# Side-chain changes in a nanobody against a polymerase beta nucleotidyltransferase domain

The surface covered here belongs to a polymerase beta nucleotidyltransferase domain-containing protein from the Parcubacteria group. It combines exposed strands with flanking helices and loops, presenting both hydrophobic and acidic side chains. All structures and binding effects below come from computation, not experiment.

Target: MSKDKVKKIVCSYAAELKKSNFPFASIFWFGSTAKGLANKFSDIDVAIFSDKLRRFENSSALWMAGSNVDGRIEPHGFTVADFNDKNNPMVNEIKKTGIRIV

Starting nanobody: QVQLVESGGGSVQAGGSLRLSCAASGYTSSIKYIGWFRQAPGKEREGVAALQLGNGMTYYADSVKGRFTVSLDNAKNTVYLQMNSLKPEDTALYYCAAALSMTFRTLRAKYYAYWGQGTQVTVSA

In silico complex, binder last:
Amino acid sequence: MSKDKVKKIVCSYAAELKKSNFPFASIFWFGSTAKGLANKFSDIDVAIFSDKLRRFENSSALWMAGSNVDGRIEPHGFTVADFNDKNNPMVNEIKKTGIRIV
Amino acid sequence: QVQLVESGGGSVQAGGSLRLSCAASGYTSSIKYIGWFRQAPGKEREGVAALQLGNGMTYYADSVKGRFTVSLDNAKNTVYLQMNSLKPEDTALYYCAAALSMTFRTLRAKYYAYWGQGTQVTVSA
Repeated sequence: MSKDKVKKIVCSYAAELKKSNFPFASIFWFGSTAKGLANKFSDIDVAIFSDKLRRFENSSALWMAGSNVDGRIEPHGFTVADFNDKNNPMVNEIKKTGIRIV
Repeated sequence: QVQLVESGGGSVQAGGSLRLSCAASGYTSSIKYIGWFRQAPGKEREGVAALQLGNGMTYYADSVKGRFTVSLDNAKNTVYLQMNSLKPEDTALYYCAAALSMTFRTLRAKYYAYWGQGTQVTVSA
């Protein structure tokens, strides 16, 4: 799957979250598909930064939005405080190699 | 960073019990889950159980439901895996791990950023 096709899928995911009125500060596309290292079975990793994600119960919306767009979408929820956590290696990876969608 | 230390592994006969401990230290405020994983010789690492910090929700692989229980001691920053009715197929190196993102796929190793060194569990017939 081309990066252009995957990017369109991720943009559709961001639009789905907006349509559902889920508040977020930013959304990043990351992982193997963002790095051009994916095959057709790869997950599409998406990071969502939102203070709604301090509570697990609010993360179900991320999953529902993903399944409405493309079943390969793998959402990762973070708080805004997590984004500023220099000791979080996952956030560091997102900042280094991820692509900000919104 | 986050350091995770497992203990409590050992040898036990089938039907027996063991309790594993995972002591977390260092910068633990961004941890969303503590998970237990295991790897038997010649097999891939598999998720066994997970505990969400904050709300206490627990998750189990089908192969261990009803036999294993994960719990938290907040005062000690320690997560336990109580393993009852052990079977020879439970023999593996057991790891605790920490996840830093919220996901419904709580038993997938890719979501875990920090890993302990592992503790061996051996269950004899």

Numbering is sequential along each chain, not by an antibody scheme. Changed residues always belong to the binder, and the residues they contact to the target. Each variant is built on and compared with the baseline, the best design so far.

## Histidine in place of Leu100, tyrosine in place of Lys110

In the binder's CDR3 loop, Leu100 packs against Asn88 and Pro89, while Lys110 forms salt bridges with Asp43 and Asp45. With both replaced, predicted affinity falls sharply. No reliable pose emerges; lost packing, lost charge or both could be responsible.

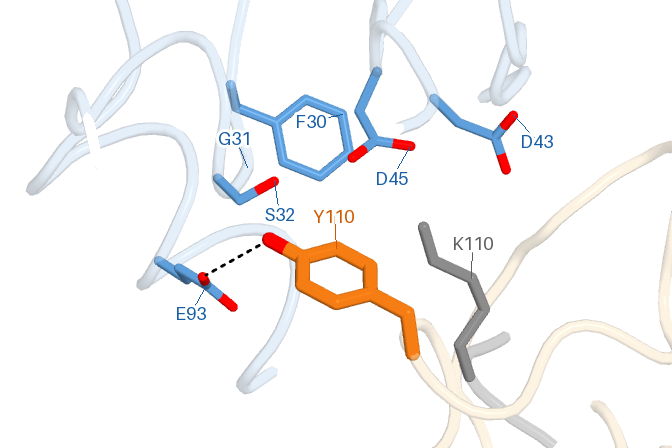
Tyrosine in place of Lys110 near target Asp43 and Asp45, with the old side chain gray, the new one orange and target residues blue. Here and below, any dashes link polar atoms that lie close in one sampled model; the discussion ignores those that don't recur across predictions.

## Tyrosine in place of Asn55

Asn55, in CDR2, only grazes Phe56. Predicted affinity hardly moves. The tyrosine lies against Arg55 and binder Tyr59 meets Phe56, apparently to little benefit.

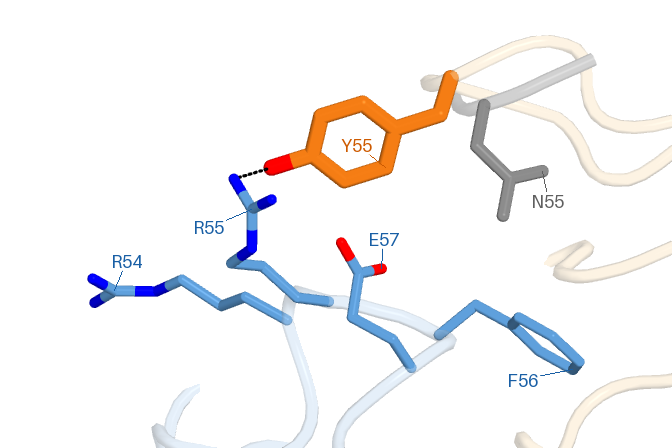
Tyrosine in place of Asn55, near target Arg55 and Phe56.

## Isoleucine in place of Ser101

Ser101 of CDR3 hydrogen-bonds to His76 and nestles against both it and Phe78. Isoleucine is predicted to weaken binding greatly. The pose becomes uncertain, plausibly because a branched hydrocarbon adds bulk and cannot supply the hydrogen bond.

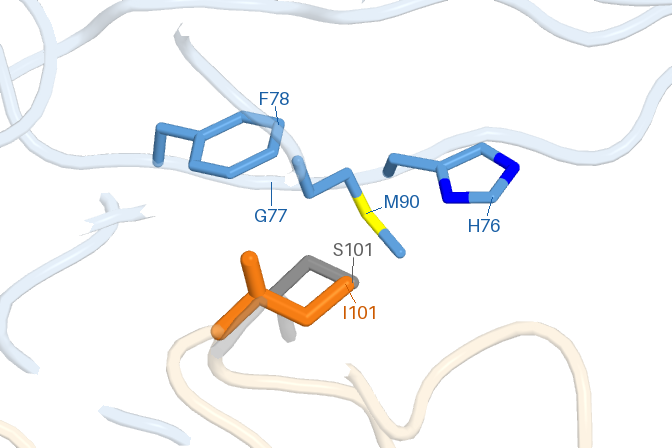
Isoleucine in place of Ser101, near target His76 and Phe78.

## Glycine in place of Arg108

Arg108, also in CDR3, forms a salt bridge with Asp43. The modelled interface deteriorates. Glycine makes no lasting contact and, although packing shifts elsewhere, the missing charge is a likely cause.

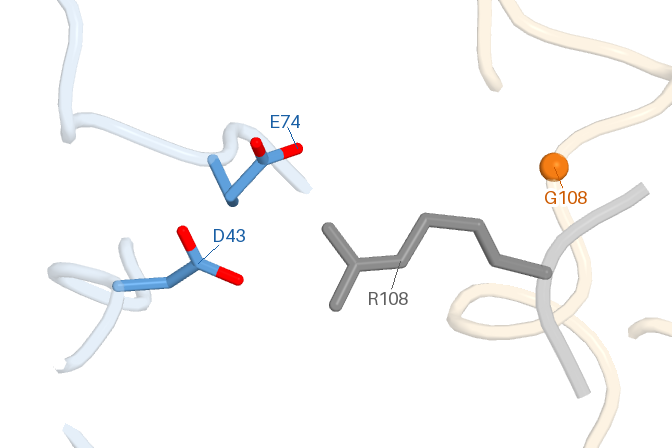
Glycine in place of Arg108, near target Asp43 and Glu74.

## Histidine in place of Ser101

This variant puts a polar ring where serine bonds to His76. Predicted affinity decreases, and the binder cannot be placed with confidence. Histidine can hydrogen-bond, so its size may be the obstacle.

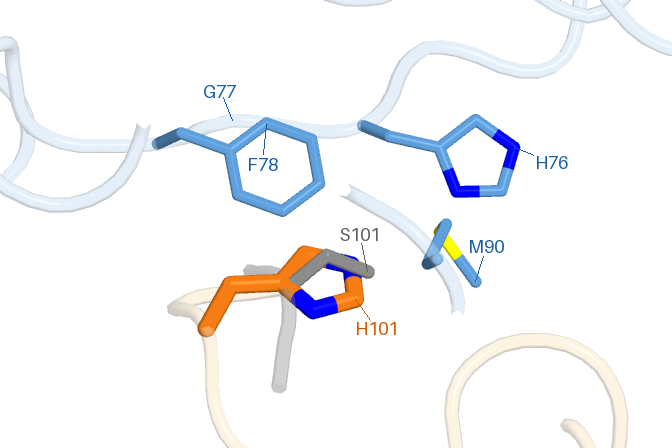
Histidine in place of Ser101, near target His76 and Phe78.

## Threonine in place of Met102

Met102 of CDR3 rests on Phe56 and Gly77, and its backbone hydrogen-bonds to that of Gly77. Predicted affinity falls, leaving no dependable pose. Threonine is perhaps too short to cover the same surface.

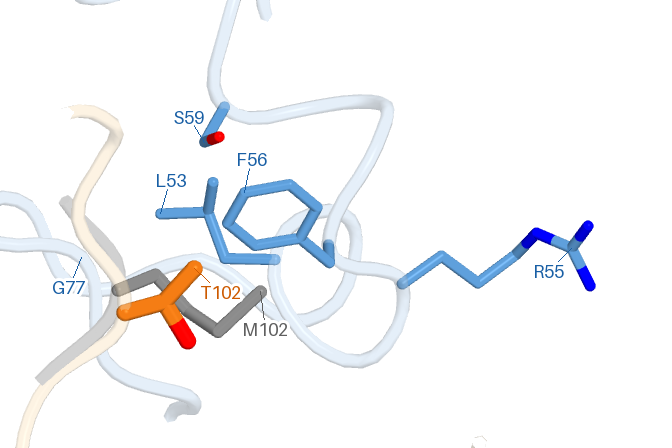
Threonine in place of Met102, near target Phe56 and Gly77.

## Tyrosine in place of Met102

Here a ring replaces the flexible chain lying on Phe56 and Gly77. The modelled interface improves, and this variant becomes the baseline. Tyrosine keeps the backbone bond and reaches Leu53, while binder Tyr59 takes up Phe56 and binder Leu100 gains a backbone hydrogen bond to Asn88. A broad side chain seems to fill this site better.

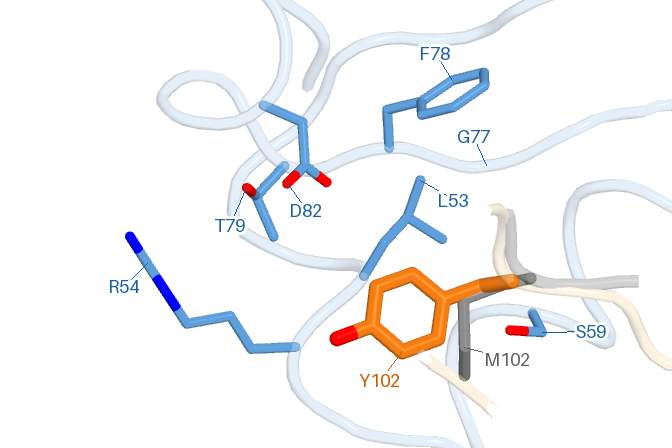
Tyrosine in place of Met102, near target Leu53 and Gly77.

## Methionine in place of Gln52, threonine in place of Tyr111

Gln52 of CDR2 now just brushes Phe56; Tyr111 of CDR3 hydrogen-bonds to Glu74 and leans on His76. Together the changes are predicted to weaken binding. Methionine packs against Phe56, but binder Tyr59 and Phe104 lose it, and threonine scarcely reaches Glu74. Either change could carry the cost.

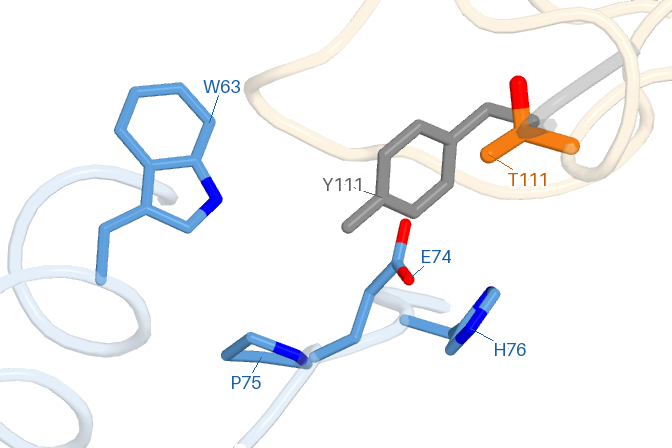
Threonine in place of Tyr111, near target Glu74 and His76.

## Methionine in place of Lys32, proline in place of Leu100

Lys32 of CDR1 pairs with Asp82, and Leu100 contacts Asn88 and Pro89. Predicted affinity decreases steeply, with no trustworthy pose. Methionine removes a charge and proline constrains the backbone, but their effects cannot be separated.

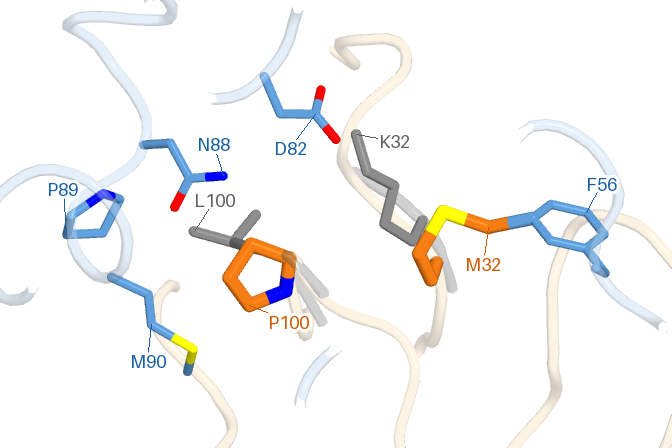
Proline in place of Leu100 and methionine in place of Lys32, near target Asp82, Asn88 and Pro89.

## Asparagine in place of Ser101

Serine still sits against His76 and Phe78. With asparagine, the modelled interface deteriorates. Phe78 stays in contact, but the His76 hydrogen bond disappears, as do CDR1's bonds to Asp82 and Asp85. Even a modestly larger polar group may displace the binder.

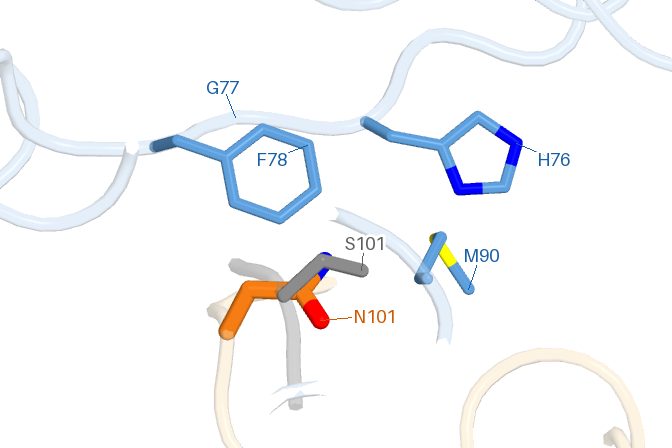
Asparagine in place of Ser101, near target His76 and Phe78.

## Leucine in place of Arg105

Arg105 of CDR3 lies on Trp63 and forms a salt bridge with Glu74. Predicted affinity is essentially unchanged. Leucine retains the Trp63 packing, suggesting that this salt bridge is dispensable.

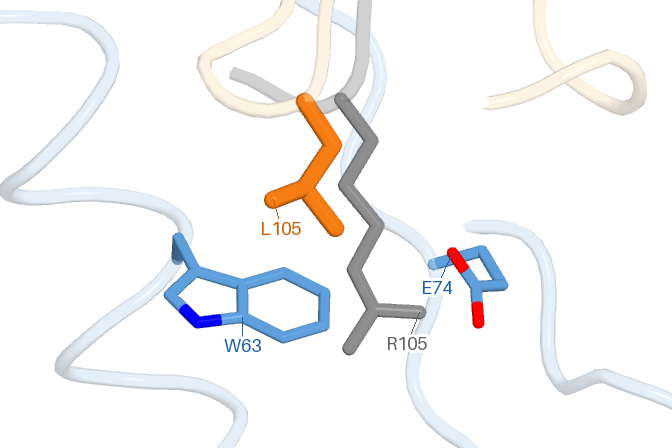
Leucine in place of Arg105, near target Trp63 and Glu74.

## Tyrosine in place of Ala113

Ala113, late in CDR3, has no consistent partner. Predicted affinity rises, and the tyrosine joins the baseline. Its ring covers Pro89 and Met90, taking Pro89 over from binder Tyr114, while binder Leu100 and Ser101 also meet Met90. Burying more of this hydrophobic patch probably explains the gain.

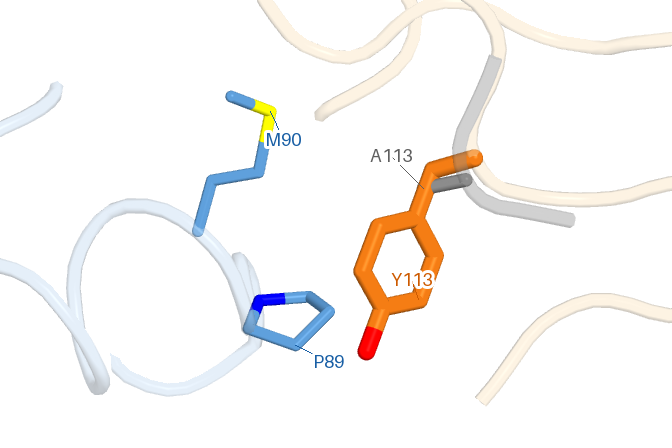
Tyrosine in place of Ala113, near target Pro89 and Met90.

## Histidine in place of Tyr111, phenylalanine in place of Tyr113

Tyr111 contacts Glu74 and His76, and Tyr113 covers Pro89 and Met90. The modelled interface holds about level. Histidine preserves the Glu74 hydrogen bond and phenylalanine the Pro89 packing, which may suffice despite their losing His76 and Met90.

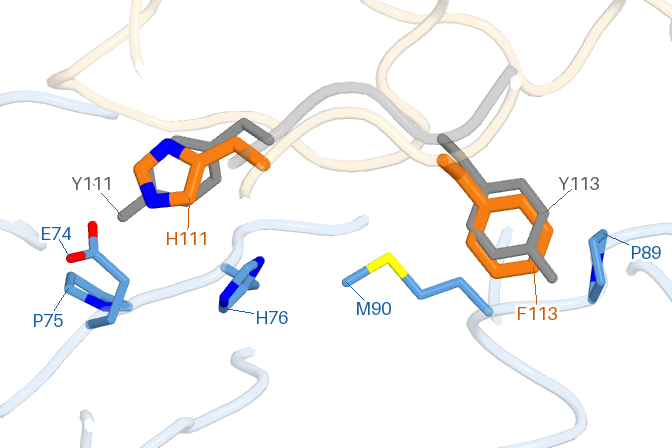
Histidine in place of Tyr111 and phenylalanine in place of Tyr113, near target Glu74, His76, Pro89 and Met90.

## Glutamine in place of Leu100

Leu100 now packs against Asn88, Pro89 and Met90. Predicted affinity falls dramatically. Glutamine keeps the backbone bond and the Asn88 and Pro89 contacts but loses Met90. That small shift hardly explains so large a drop; burying a polar amide on a hydrophobic patch might.

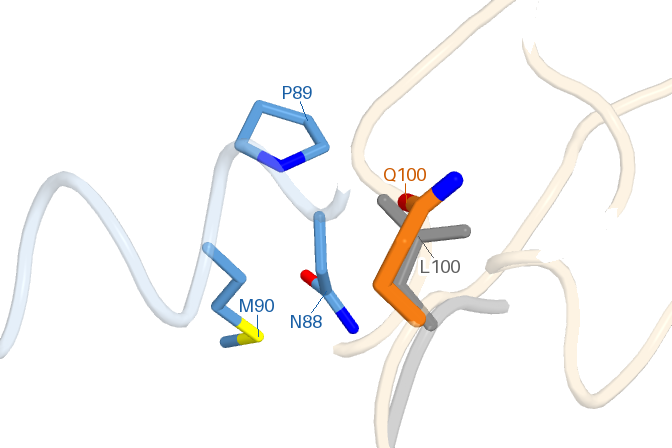
Glutamine in place of Leu100, near target Asn88, Pro89 and Met90.

## Histidine in place of Ser30

Ser30 of CDR1 rests against Asn88. Histidine leaves predicted affinity about the same. It touches the same residue, and binder Tyr27 gains a hydrogen bond to Asp85 while binder Leu100 loses its Asn88 packing, perhaps an even trade.

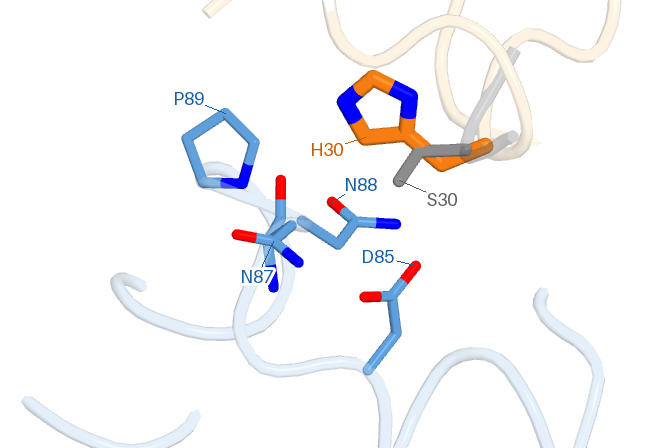
Histidine in place of Ser30, near target Asp85 and Asn88.

## Isoleucine in place of Ser30, valine in place of Thr103

Ser30 contacts Asn88, while Thr103 of CDR3 only skims Ser59. Predicted affinity increases, so both changes enter the baseline. Isoleucine lies on Asn88 and valine on His76. Binder Tyr27 bonds to Asp85, but it also did so with histidine at position 30, without net gain. Added hydrophobic packing is a likelier cause, though neither change can be credited alone.

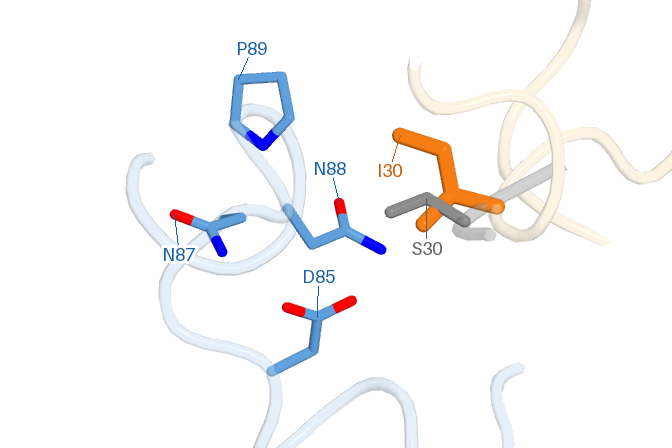
Isoleucine in place of Ser30, near target Asp85 and Asn88.

## Valine in place of Lys110

Lys110 forms a salt bridge with Asp43. Valine is predicted to weaken binding. It finds no stable partner, consistent with this acidic patch needing a long, positively charged side chain.

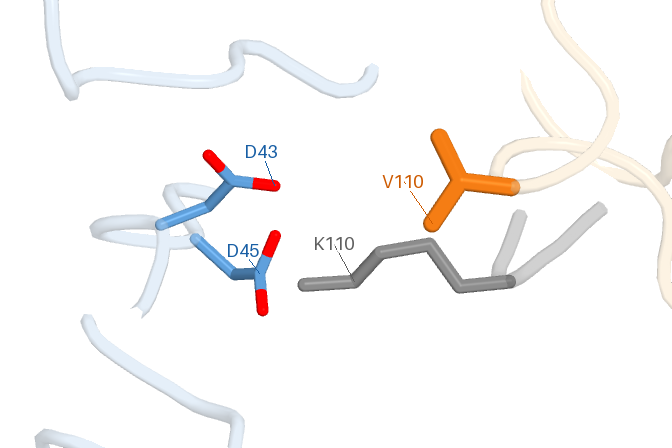
Valine in place of Lys110, near target Asp43 and Asp45.

## Leucine in place of Phe104, lysine in place of Arg105

Phe104 of CDR3 packs against Trp63 and makes a backbone hydrogen bond to Glu74. Arg105 pairs with Glu74 and bonds to the backbone of Gly71 and Ile73. Predicted affinity stays much as it was. Leucine reproduces those phenylalanine contacts, whereas lysine barely reaches Glu74, again suggesting that the arginine's polar contacts add little.

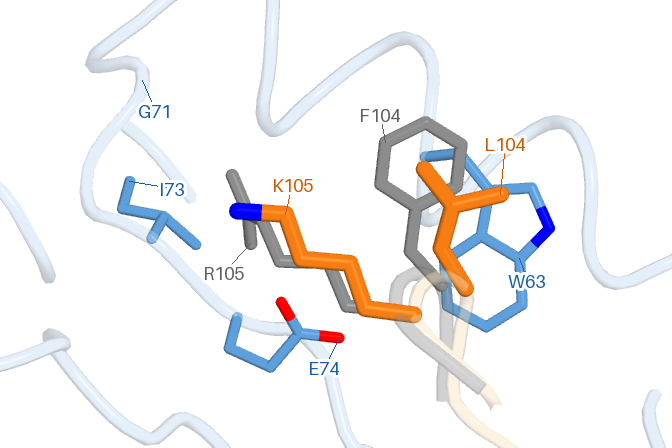
Leucine in place of Phe104 and lysine in place of Arg105, near target Trp63 and Glu74.

## Asparagine in place of Tyr111

Tyr111 now hydrogen-bonds to Asp43 while lying against Glu74 and His76. The modelled interface improves, and asparagine is kept. It retains the packing and bonds to Glu74 instead, while binder Phe104 regains Ser60 and binder Arg105 regains Trp63. A compact side chain that still reaches Glu74, as threonine scarcely did, may let the loop settle more closely.

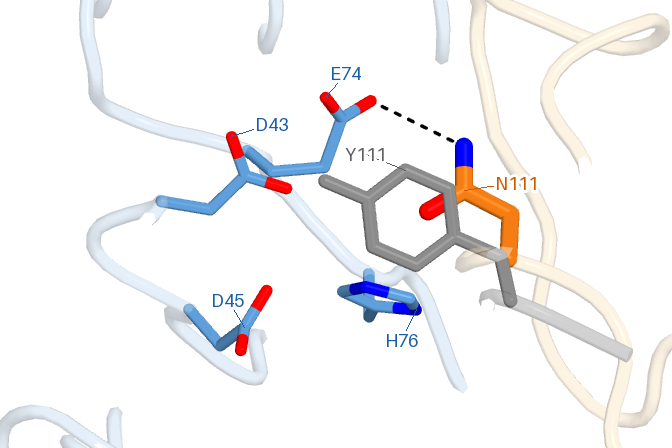
Asparagine in place of Tyr111, near target Asp43, Glu74 and His76.

## The resulting design

The best design carries Ile30, Tyr102, Val103, Asn111 and Tyr113. Its predicted affinity is far above that of the starting nanobody, and its interface is modelled with confidence.

Final nanobody: QVQLVESGGGSVQAGGSLRLSCAASGYTSIIKYIGWFRQAPGKEREGVAALQLGNGMTYYADSVKGRFTVSLDNAKNTVYLQMNSLKPEDTALYYCAAALSYVFRTLRAKNYYYWGQGTQVTVSA

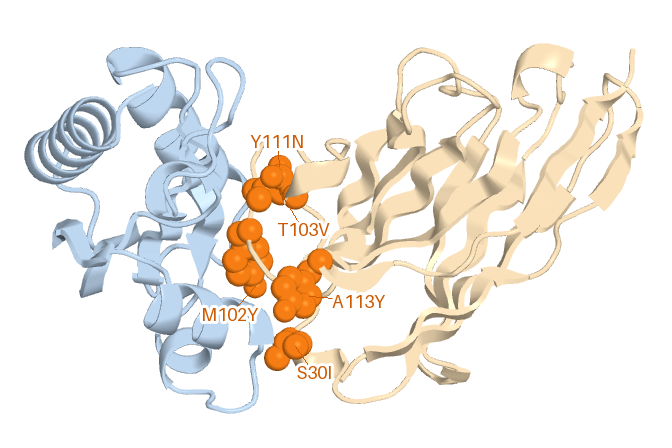
The whole final complex, with the target pale blue, the binder pale orange and side chains that differ from the start as orange spheres.

## What this target wants from a binder

The predictions favor an interface carried mainly by CDR3. Binder position 100 suits leucine against target Pro89 and Met90, with an aromatic ring at 113 covering the same patch. Position 101 prefers a small serine that bonds to target His76. Position 102 favors a broad tyrosine reaching target Leu53, with its backbone paired to target Gly77.

On the acidic side, the predictions favor positive charges at binder positions 108 and 110, facing target Asp43, and a compact hydrogen-bonding residue at 111, facing target Glu74. Hydrophobic side chains at 30 and 103 help as a pair. Binder Lys32 keeps its salt bridge to target Asp82, though its contribution is never isolated. Positions 55 and 105 appear tolerant, and leucine can serve at 104 against target Trp63.

The changes to avoid, by these predictions, are a polar side chain at 100, added bulk at 101, a short side chain at 102 and loss of charge at 108 or 110.